# Designing a minibinder against an anti-anti-sigma factor

The target is the anti-anti-sigma regulatory factor (antagonist of anti-sigma factor) from Cellvibrionales.

Target sequence: MQPGKILVAEQDGAFVIKLVGDVRLTLCTTMDEFFDEMLAVKGFASVVVDLADAVNIDSTTLGLLAKLAIKAKQRFHYIPLVLSTNPDITRVLESMSFDRVFRIREVPLISDEDLGELPVLPDSEEGVKRRVLEAHRVLMGMSESNRAKFRELVTLLEGQCY

Starting binder sequence: METIYEKLKRKLSPEQAKLAAESIQDQVEEFGEEEEFYDEEIFGELDLEDPESVYRFLARIKEKYPELFKRQVGALLYHFGVKLD

Predicted starting complex, target first:
Amino acid sequence: MQPGKILVAEQDGAFVIKLVGDVRLTLCTTMDEFFDEMLAVKGFASVVVDLADAVNIDSTTLGLLAKLAIKAKQRFHYIPLVLSTNPDITRVLESMSFDRVFRIREVPLISDEDLGELPVLPDSEEGVKRRVLEAHRVLMGMSESNRAKFRELVTLLEGQCY
Amino acid sequence: METIYEKLKRKLSPEQAKLAAESIQDQVEEFGEEEEFYDEEIFGELDLEDPESVYRFLARIKEKYPELFKRQVGALLYHFGVKLD
């Protein structure tokens, strides 16, 4: 099983972000930090999220992607595009109400870009828990269905704040 | 000298061009009233199922509204490996 990776490229404020393989919470700090840095770039114009080679995406990763989309909409009046050619992945996105924050398209695209792999950033156990909690709070805010789905988990995580 | 329309037609497949036009249309539908952006002449002629209409639409948007084009299409072009110079 190939471990999960995040591949990125940038030109003139246009970003491509490609998720490959089994993208899990071990990459949550890497993703969260990069997404914030990307949106802070002078001249940020747009971003495309390519999921064509993703095999699995956990709920923390989904929450961080949603957080990116919400920030892009708030700061730039811009709704980013998600490219997904695997109907199972697309169904997961739709089950989490991602169509409310992204434009989801199933166009088969060939990516010939030279993409660079983001390094895995270390983080404390507390830092990871904070990002997991925040990601799920974002998901809960997207729809009543998501709120119901994650209410118990978030309550549990909040109870560990001591 | 190659026009913007001819370059788009040469470099983008009909599917890629449709995706780009949809991105622009979605932006204007979501935020057009709030940003006071509305161009019935250009958007009224768009037929997403006619590739020639789509290429003309993209060319007109790039010429008249280059910042909108860059935002809605720039990352897509980069993803496609396409440069319009």
């Amino acid at each position: 099983m190939q471990p999960g990776k995040i591949l990125v490229a940038e030109q003139d404020g246009a970003f491509v972000i490609k998720l490959v393989g089994d993208v899990r919470l071990t990459l949550c700090t890497t993703m969260d930090e990069f997404f914030d840095e990307m949106l802070a770039v002078k001249g940020f114009a747009s971003v495309v999220v390519d999921l064509a080679d993703a095999v699995n995406i956990d709920s923390t990763t989904l929450g961080l992607l949603a957080k990116l989309a919400i920030k892009a909409k708030q700061r730039f009046h811009y709704i980013p595009l998600v490219l997904s050619t695997n109907p199972d992945i697309t169904r997961v996105l739709e089950s989490m109400s991602f169509d409310r924050v992204f434009r989801i398209r199933e166009v088969p695209l060939i990516s010939d870009e030279d993409l660079g792999e983001l390094p895995v950033l270390p983080d404390s156990e507390e830092g990871v828990k904070r990002r997991v909690l925040e990601a799920h709070r974002v998901l809960m805010g997207m729809s009543e269905s998501n709120r119901a789905k994650f209410r118990e988990l978030v309550t549990l995580l909040e109870g560990q704040c001591y | 000298m190659e026009t913007i329309y001819e370059k788009l037609k040469r470099k983008l497949s009909p599917e890629q061009a449709k995706l780009a036009a949809e991105s622009i249309q979605d932006q204007v539908e979501e935020f057009g009233e709030e940003e006071e952006f509305y161009d019935e002449e250009i958007f009224g002629e768009l037929d997403l199922e006619d590739p020639e209409s789509v290429y003309r639409f993209l060319a007109r948007i790039k010429e008249k509204y280059p910042e909108l084009f860059k935002r809605q299409v720039g990352a897509l072009l980069y993803h496609f490996g396409v440069k319009l110079d």

All structures and binding effects described here come from computational prediction, not from experiments at the bench.

## Helix 2 and the C-terminal loop

The first design has tyrosine in place of the binder's Gln27 and arginine in place of its Lys83. Predicted binding is essentially unchanged. Tyr27 gives up glutamine's hydrogen bond to the backbone of target His77, while Arg83 gains one to target Gln11. The starting sequence remains the baseline, the best design so far, on which each new one is built.

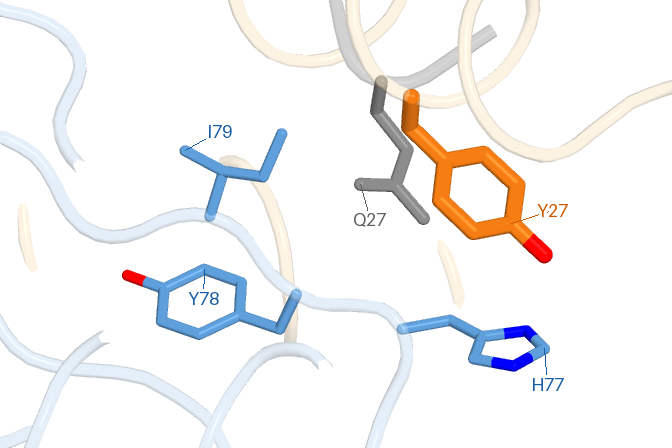
Tyrosine in place of binder Gln27 near target His77, Tyr78 and Ile79, with the old side chain gray, the new one orange and target residues blue. Dashes in these pictures mark polar contacts in a single prediction; the text goes by what most predictions agree on, which may be fewer bonds.

## The binding face of helix 5

With leucine in place of the binder's Tyr78, predicted affinity rises. Tyrosine lies against Ala9, Glu10, Gln11 and Val16 on the target's β-strands; leucine keeps these neighbors and adds Phe15. A compact, branched hydrophobic group probably fits this surface better than a flat ring. This design becomes the baseline.

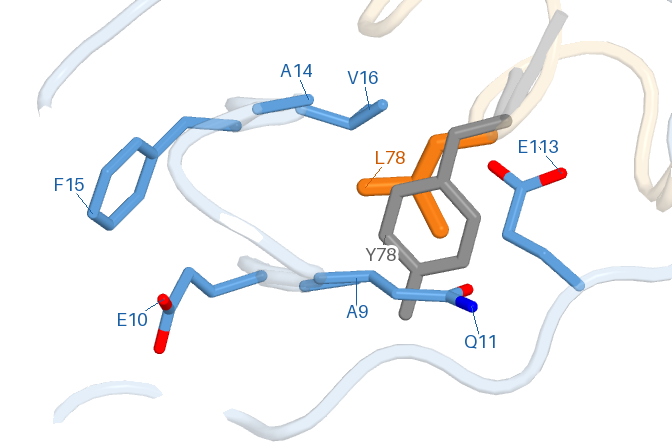
Leucine in place of binder Tyr78, beside target Ala9 to Gln11 and Ala14 to Val16.

Aspartate in place of the binder's Leu78, together with phenylalanine in place of its His79, sharply reduces predicted binding. No reliable bound arrangement emerges. Aspartate brings a charge to leucine's packing site, and phenylalanine cannot reproduce histidine's hydrogen bond to target Asp50. Either could be responsible, and neither is kept.

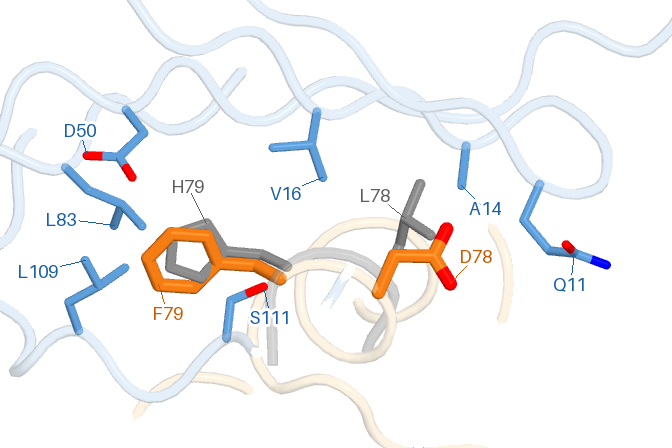
Aspartate and phenylalanine in place of binder Leu78 and His79, with target Gln11, Val16, Asp50 and Leu83.

Tryptophan in place of the binder's Leu78 is predicted to diminish binding greatly. The indole still meets target Ala9, Gln11 and Val16, but loses Glu10 and Phe15. It seems too bulky to settle where leucine does, so leucine stays.

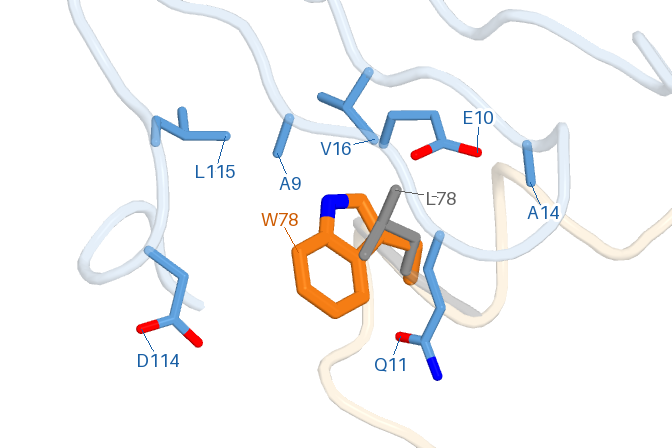
Tryptophan in place of binder Leu78, near target Ala9, Gln11 and Val16.

The next design has threonine in place of the binder's Gly74, isoleucine in place of Ala75 and alanine in place of Leu78. It underperforms badly in silico, with no dependable placement on the target. In the baseline, which stands, Ala75 nestles against target Ser46, Val47 and Val48. Crowding there, lost packing at binder position 78 and the modest helix propensity of β-branched residues are all possible causes.

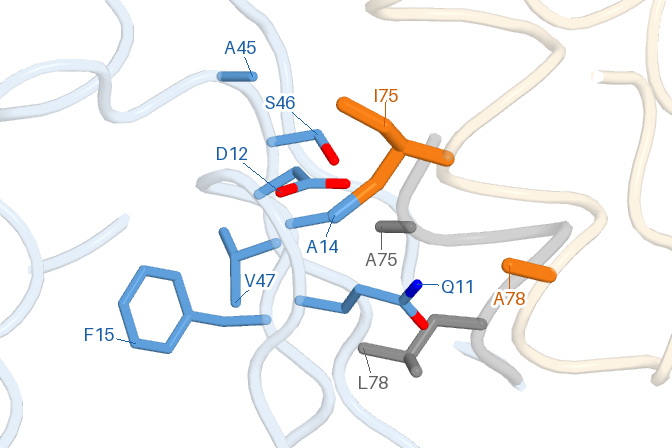
Isoleucine and alanine in place of binder Ala75 and Leu78, with target Ala14, Phe15, Ser46 and Val47.

When tyrosine stands in place of both Gln27 and Leu78 of the binder, predicted affinity falls. Tyr27 only grazes target His77, and the restored binder Tyr78 lacks leucine's contact with target Phe15. The earlier single substitution at position 78 makes that site the likelier cause. The baseline is retained.

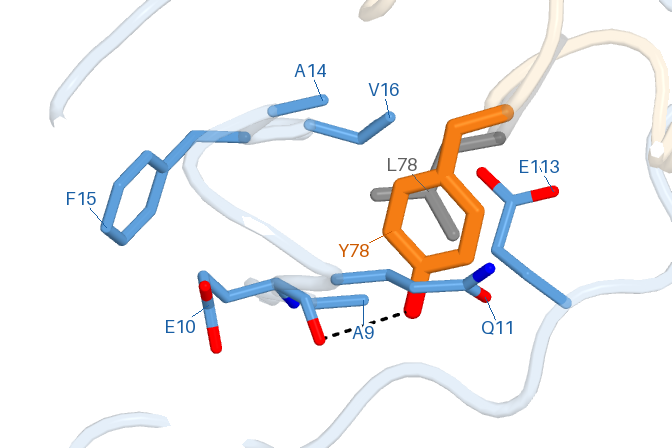
Tyrosine in place of binder Leu78, beside target Ala9 to Gln11, Phe15 and Val16.

Tyrosine in place of the binder's Ala75 greatly reduces predicted binding. The ring reaches target Leu81, but alanine's backbone hydrogen bond to target Ser46 disappears. Binder Arg71 also loses its hold on target Phe44 and its packing against Ala45, and binder Gln72 leaves target Tyr78. The large side chain may wedge the helix away from the strand, and alanine is kept.

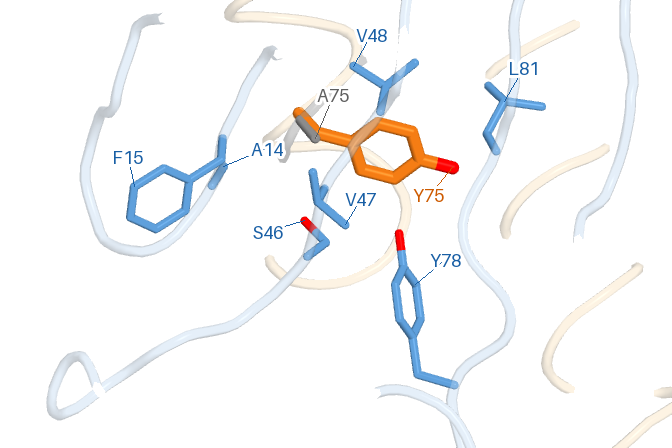
Tyrosine in place of binder Ala75, among target Ser46, Val47, Val48 and Leu81.

With lysine in place of the binder's Ala75 and arginine in place of its Leu78, predicted affinity falls steeply, and the binder's position becomes uncertain. Both substitutions put long, charged side chains where nonpolar ones lie against the target's strands. Burying such charges is probably costly, although their separate effects are unknown. The baseline holds.

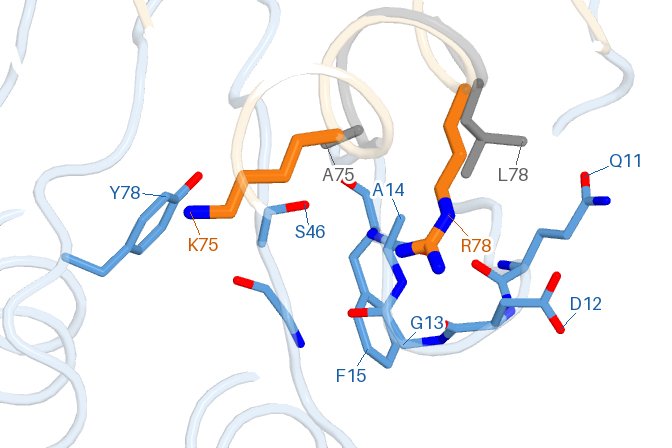
Lysine and arginine in place of binder Ala75 and Leu78, laid onto the earlier design's pose near target Gln11, Phe15 and Ser46.

A design with tyrosine in place of the binder's Phe80 and glycine in place of its Lys83 underperforms in silico. Phe80 only brushes target Ile110 to Asp112, and Tyr80 brushes Val107 instead; Gly83 loses a faint contact with target Gln11. These marginal changes do not readily explain the decline. Both substitutions are dropped.

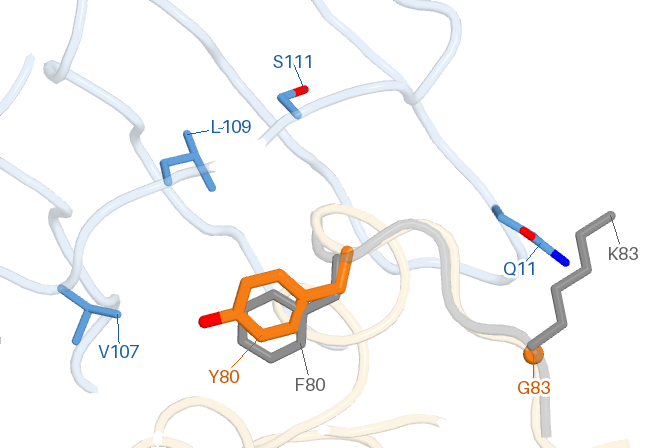
Tyrosine and glycine in place of binder Phe80 and Lys83, with target Gln11, Val107, Leu109 and Ser111.

## The two contact helices and their surroundings

Tryptophan in place of the binder's Asp26, combined with tyrosine in place of its His79, is predicted to boost binding. On helix 2, Trp26 exchanges salt bridges with target Arg103 and Arg105 for packing against both, a natural pairing for an indole and arginine. On helix 5, Tyr79 preserves the hydrogen bond to target Asp50 and the packing on Val16, Leu83 and Leu109. The credit cannot be divided, and both substitutions enter the baseline.

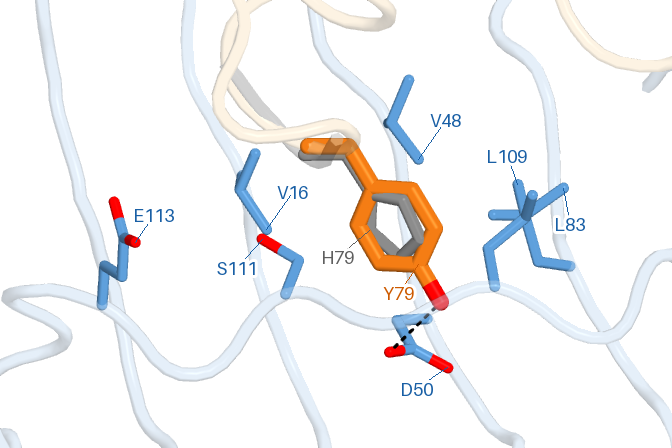
Tyrosine in place of binder His79, near target Val16, Asp50, Leu83 and Leu109.

Tyrosine in place of the binder's Gln27, now on its own, leaves predicted binding about the same. The hydrogen bond to the backbone of target His77 vanishes with no lasting contact to replace it, suggesting that it contributes little. The baseline keeps glutamine.

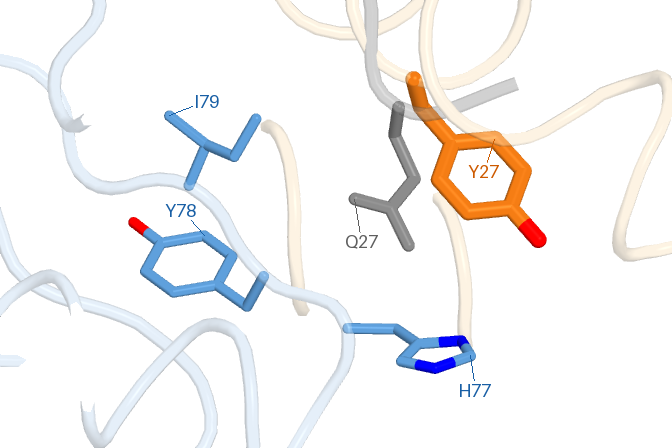
Tyrosine in place of binder Gln27, with target His77, Tyr78 and Ile79.

With glutamate in place of the binder's Leu48, tyrosine in place of Lys62 and arginine in place of Lys83, predicted affinity holds steady. Positions 48 and 62, in a loop and helix 4, engage the target neither before nor after. Arg83 again hydrogen-bonds to target Gln11, while binder Leu19 loses its packing on target Leu81. None of the substitutions is adopted.

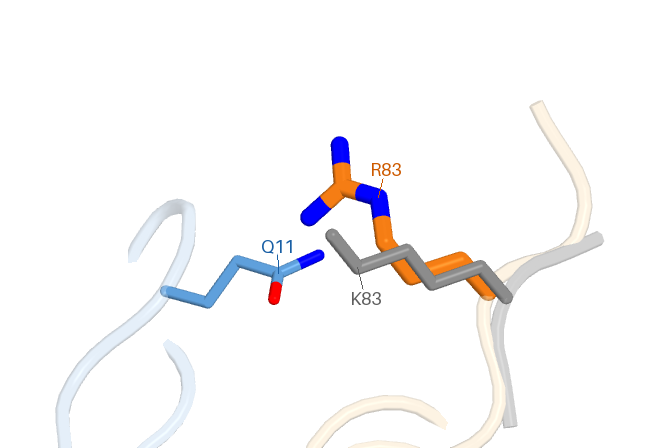
Arginine in place of binder Lys83, beside target Gln11.

Another design carries methionine in place of the binder's Gln16, glycine in place of Lys70 and threonine in place of Leu78. Predicted binding is much reduced. Position 16 stays clear of the target, while Gly70 forfeits lysine's packing on target Ala45 and may loosen helix 5. Thr78 gains a hydrogen bond to the backbone of target Ala14 but loses packing on Glu10, Ala14 and Phe15. Positions 70 and 78 are both suspects, and the baseline stands.

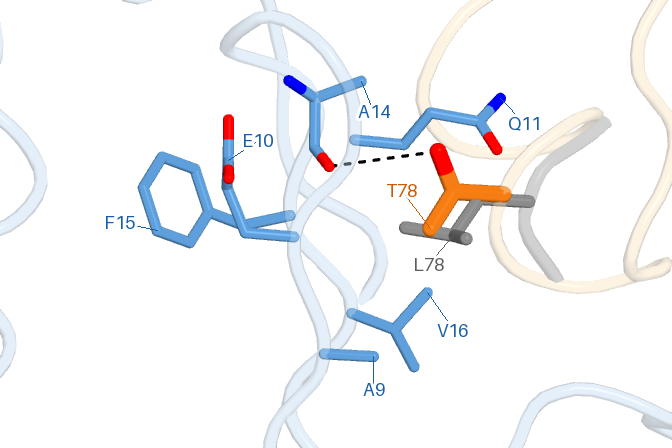
Threonine in place of binder Leu78, beside target Ala9 to Gln11 and Ala14 to Val16.

Tyrosine in place of the binder's Glu35 makes no appreciable difference to predicted binding. This helix 2 position loses its hydrogen bond to target His77, while binder Phe31 picks up contact with target Tyr78. The bond appears dispensable, but the substitution offers no advantage and is set aside.

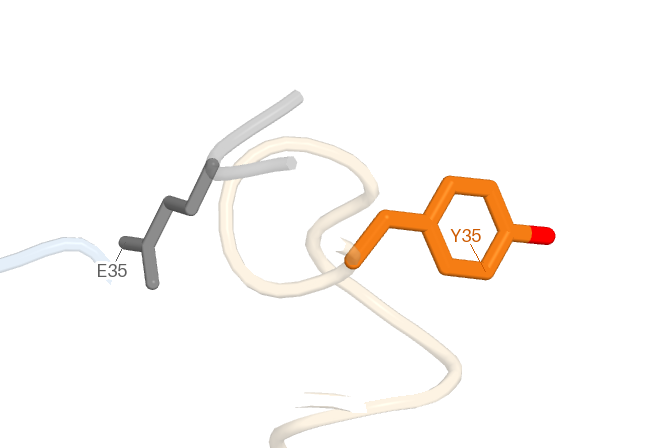
Tyrosine in place of binder Glu35, with the old binder laid onto the new pose and no target residue close enough to draw.

A design with phenylalanine in place of the binder's Leu19, tyrosine in place of Gln27 and glutamine in place of Glu30 outperforms the baseline in silico. Phe19 retains leucine's contacts with target Leu81 and Arg105 and extends to Leu83 and Val107. Tyr27 merely skims target His77, and Gln30 gives up glutamate's salt bridges to target Lys73 and Arg103. Fuller coverage of the hydrophobic patch by Phe19 is a plausible explanation, though this substitution is never tested alone. All three pass into the baseline.

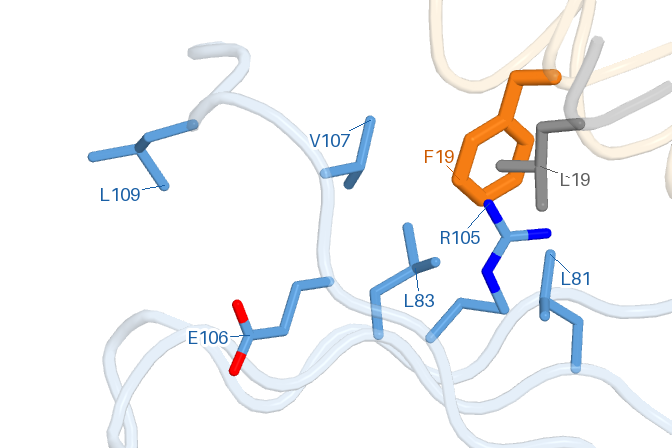
Phenylalanine in place of binder Leu19, near target Leu81, Leu83, Arg105 and Val107.

## The core of helix 5

With tyrosine in place of the binder's Leu76, predicted affinity falls sharply. Leucine rests on target Leu81, and tyrosine touches both Leu81 and Val48. The added contact does not explain the loss, but the ring may be too large for the space between the proteins. Leucine remains.

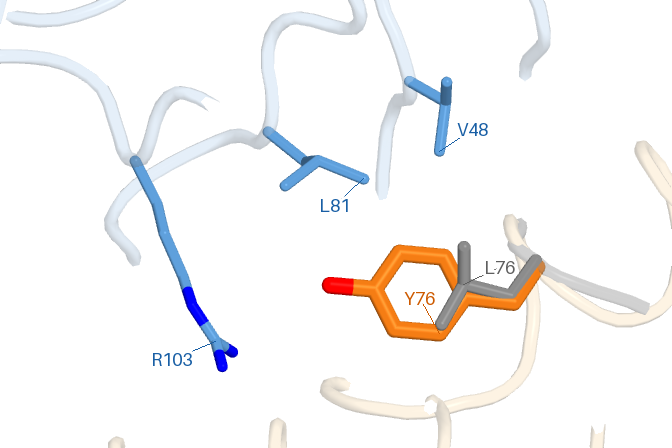
Tyrosine in place of binder Leu76, with target Val48, Leu81 and Arg103.

Alanine in place of the binder's Gly74 leaves predicted binding unchanged. Both residues make only glancing contact with target Ala14 and Ser46, so a methyl group seems to fit without adding useful packing. The baseline keeps glycine.

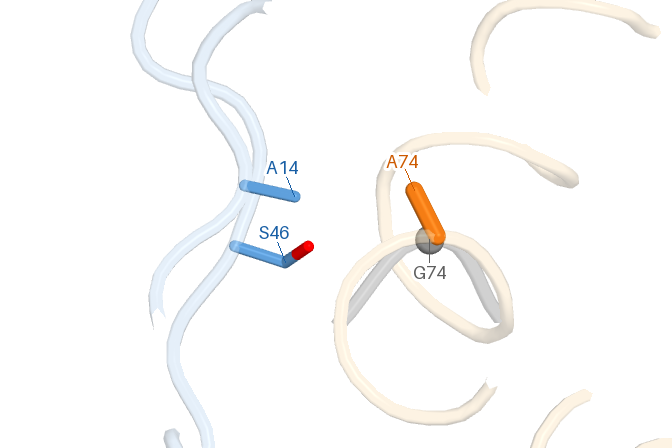
Alanine in place of binder Gly74, near target Ala14 and Ser46.

Phenylalanine in place of the binder's Leu76 is predicted to diminish binding severely. Like tyrosine, it contacts target Val48 and Leu81, and binder Tyr79 now loses its packing on target Ile110. Since phenylalanine has no hydroxyl, the shared problem is probably the ring's size or shape. The substitution is discarded.

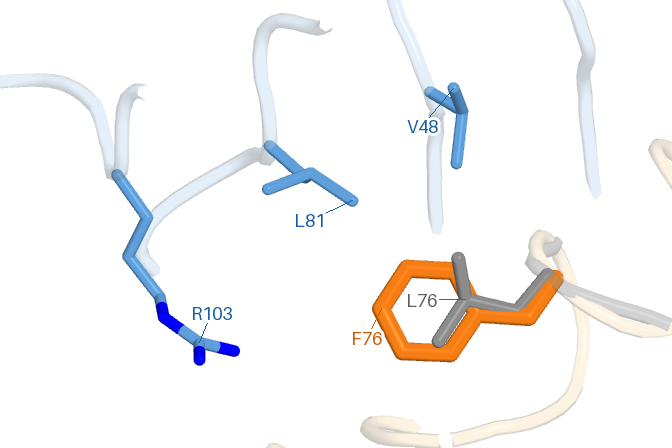
Phenylalanine in place of binder Leu76, with target Val48, Leu81 and Arg103.

## What the target wants from a binder

The best design carries Phe19, Trp26, Tyr27, Gln30, Leu78 and Tyr79. Its predicted binding is greatly improved over the starting sequence, and its interface is modeled with confidence.

Final binder sequence: METIYEKLKRKLSPEQAKFAAESIQWYVEQFGEEEEFYDEEIFGELDLEDPESVYRFLARIKEKYPELFKRQVGALLLYFGVKLD

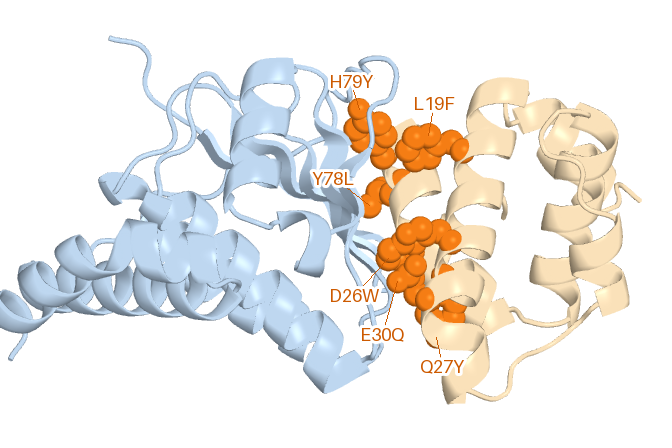
The final complex, with the target pale blue, the binder pale orange and side chains that differ from the start as orange spheres.

The predictions favor a closely fitted helix 5. Binder position 75 suits a small residue, alanine, against target Ser46 to Val48. Position 76 suits leucine on target Leu81, and position 78 suits leucine on the strands bearing target Ala9 and Val16. Position 79 accommodates tyrosine, which packs on target Val16 and Leu83 and hydrogen-bonds to Asp50. Binder Lys70 and Arg71 add packing on target Ala45 and hydrogen bonds to the target's backbone.

On helix 2, the favored designs place aromatic side chains on the target: Phe19 over target Leu81, Leu83 and Val107, and Trp26 against target Ile79 and Arg103. Both arrive alongside other substitutions, so their individual value is uncertain. Binder Glu22 retains a salt bridge to target Arg105, whereas the hydrogen bonds to target His77 appear optional.

The predictions argue most clearly against aromatic rings at binder positions 75, 76 and 78, even where a ring reaches additional target residues. Designs with a charged, polar or very small residue at position 78 also fare poorly in silico, though always in combination with other changes. At the center of this interface, the modeled preference is for compact nonpolar side chains that match the available space.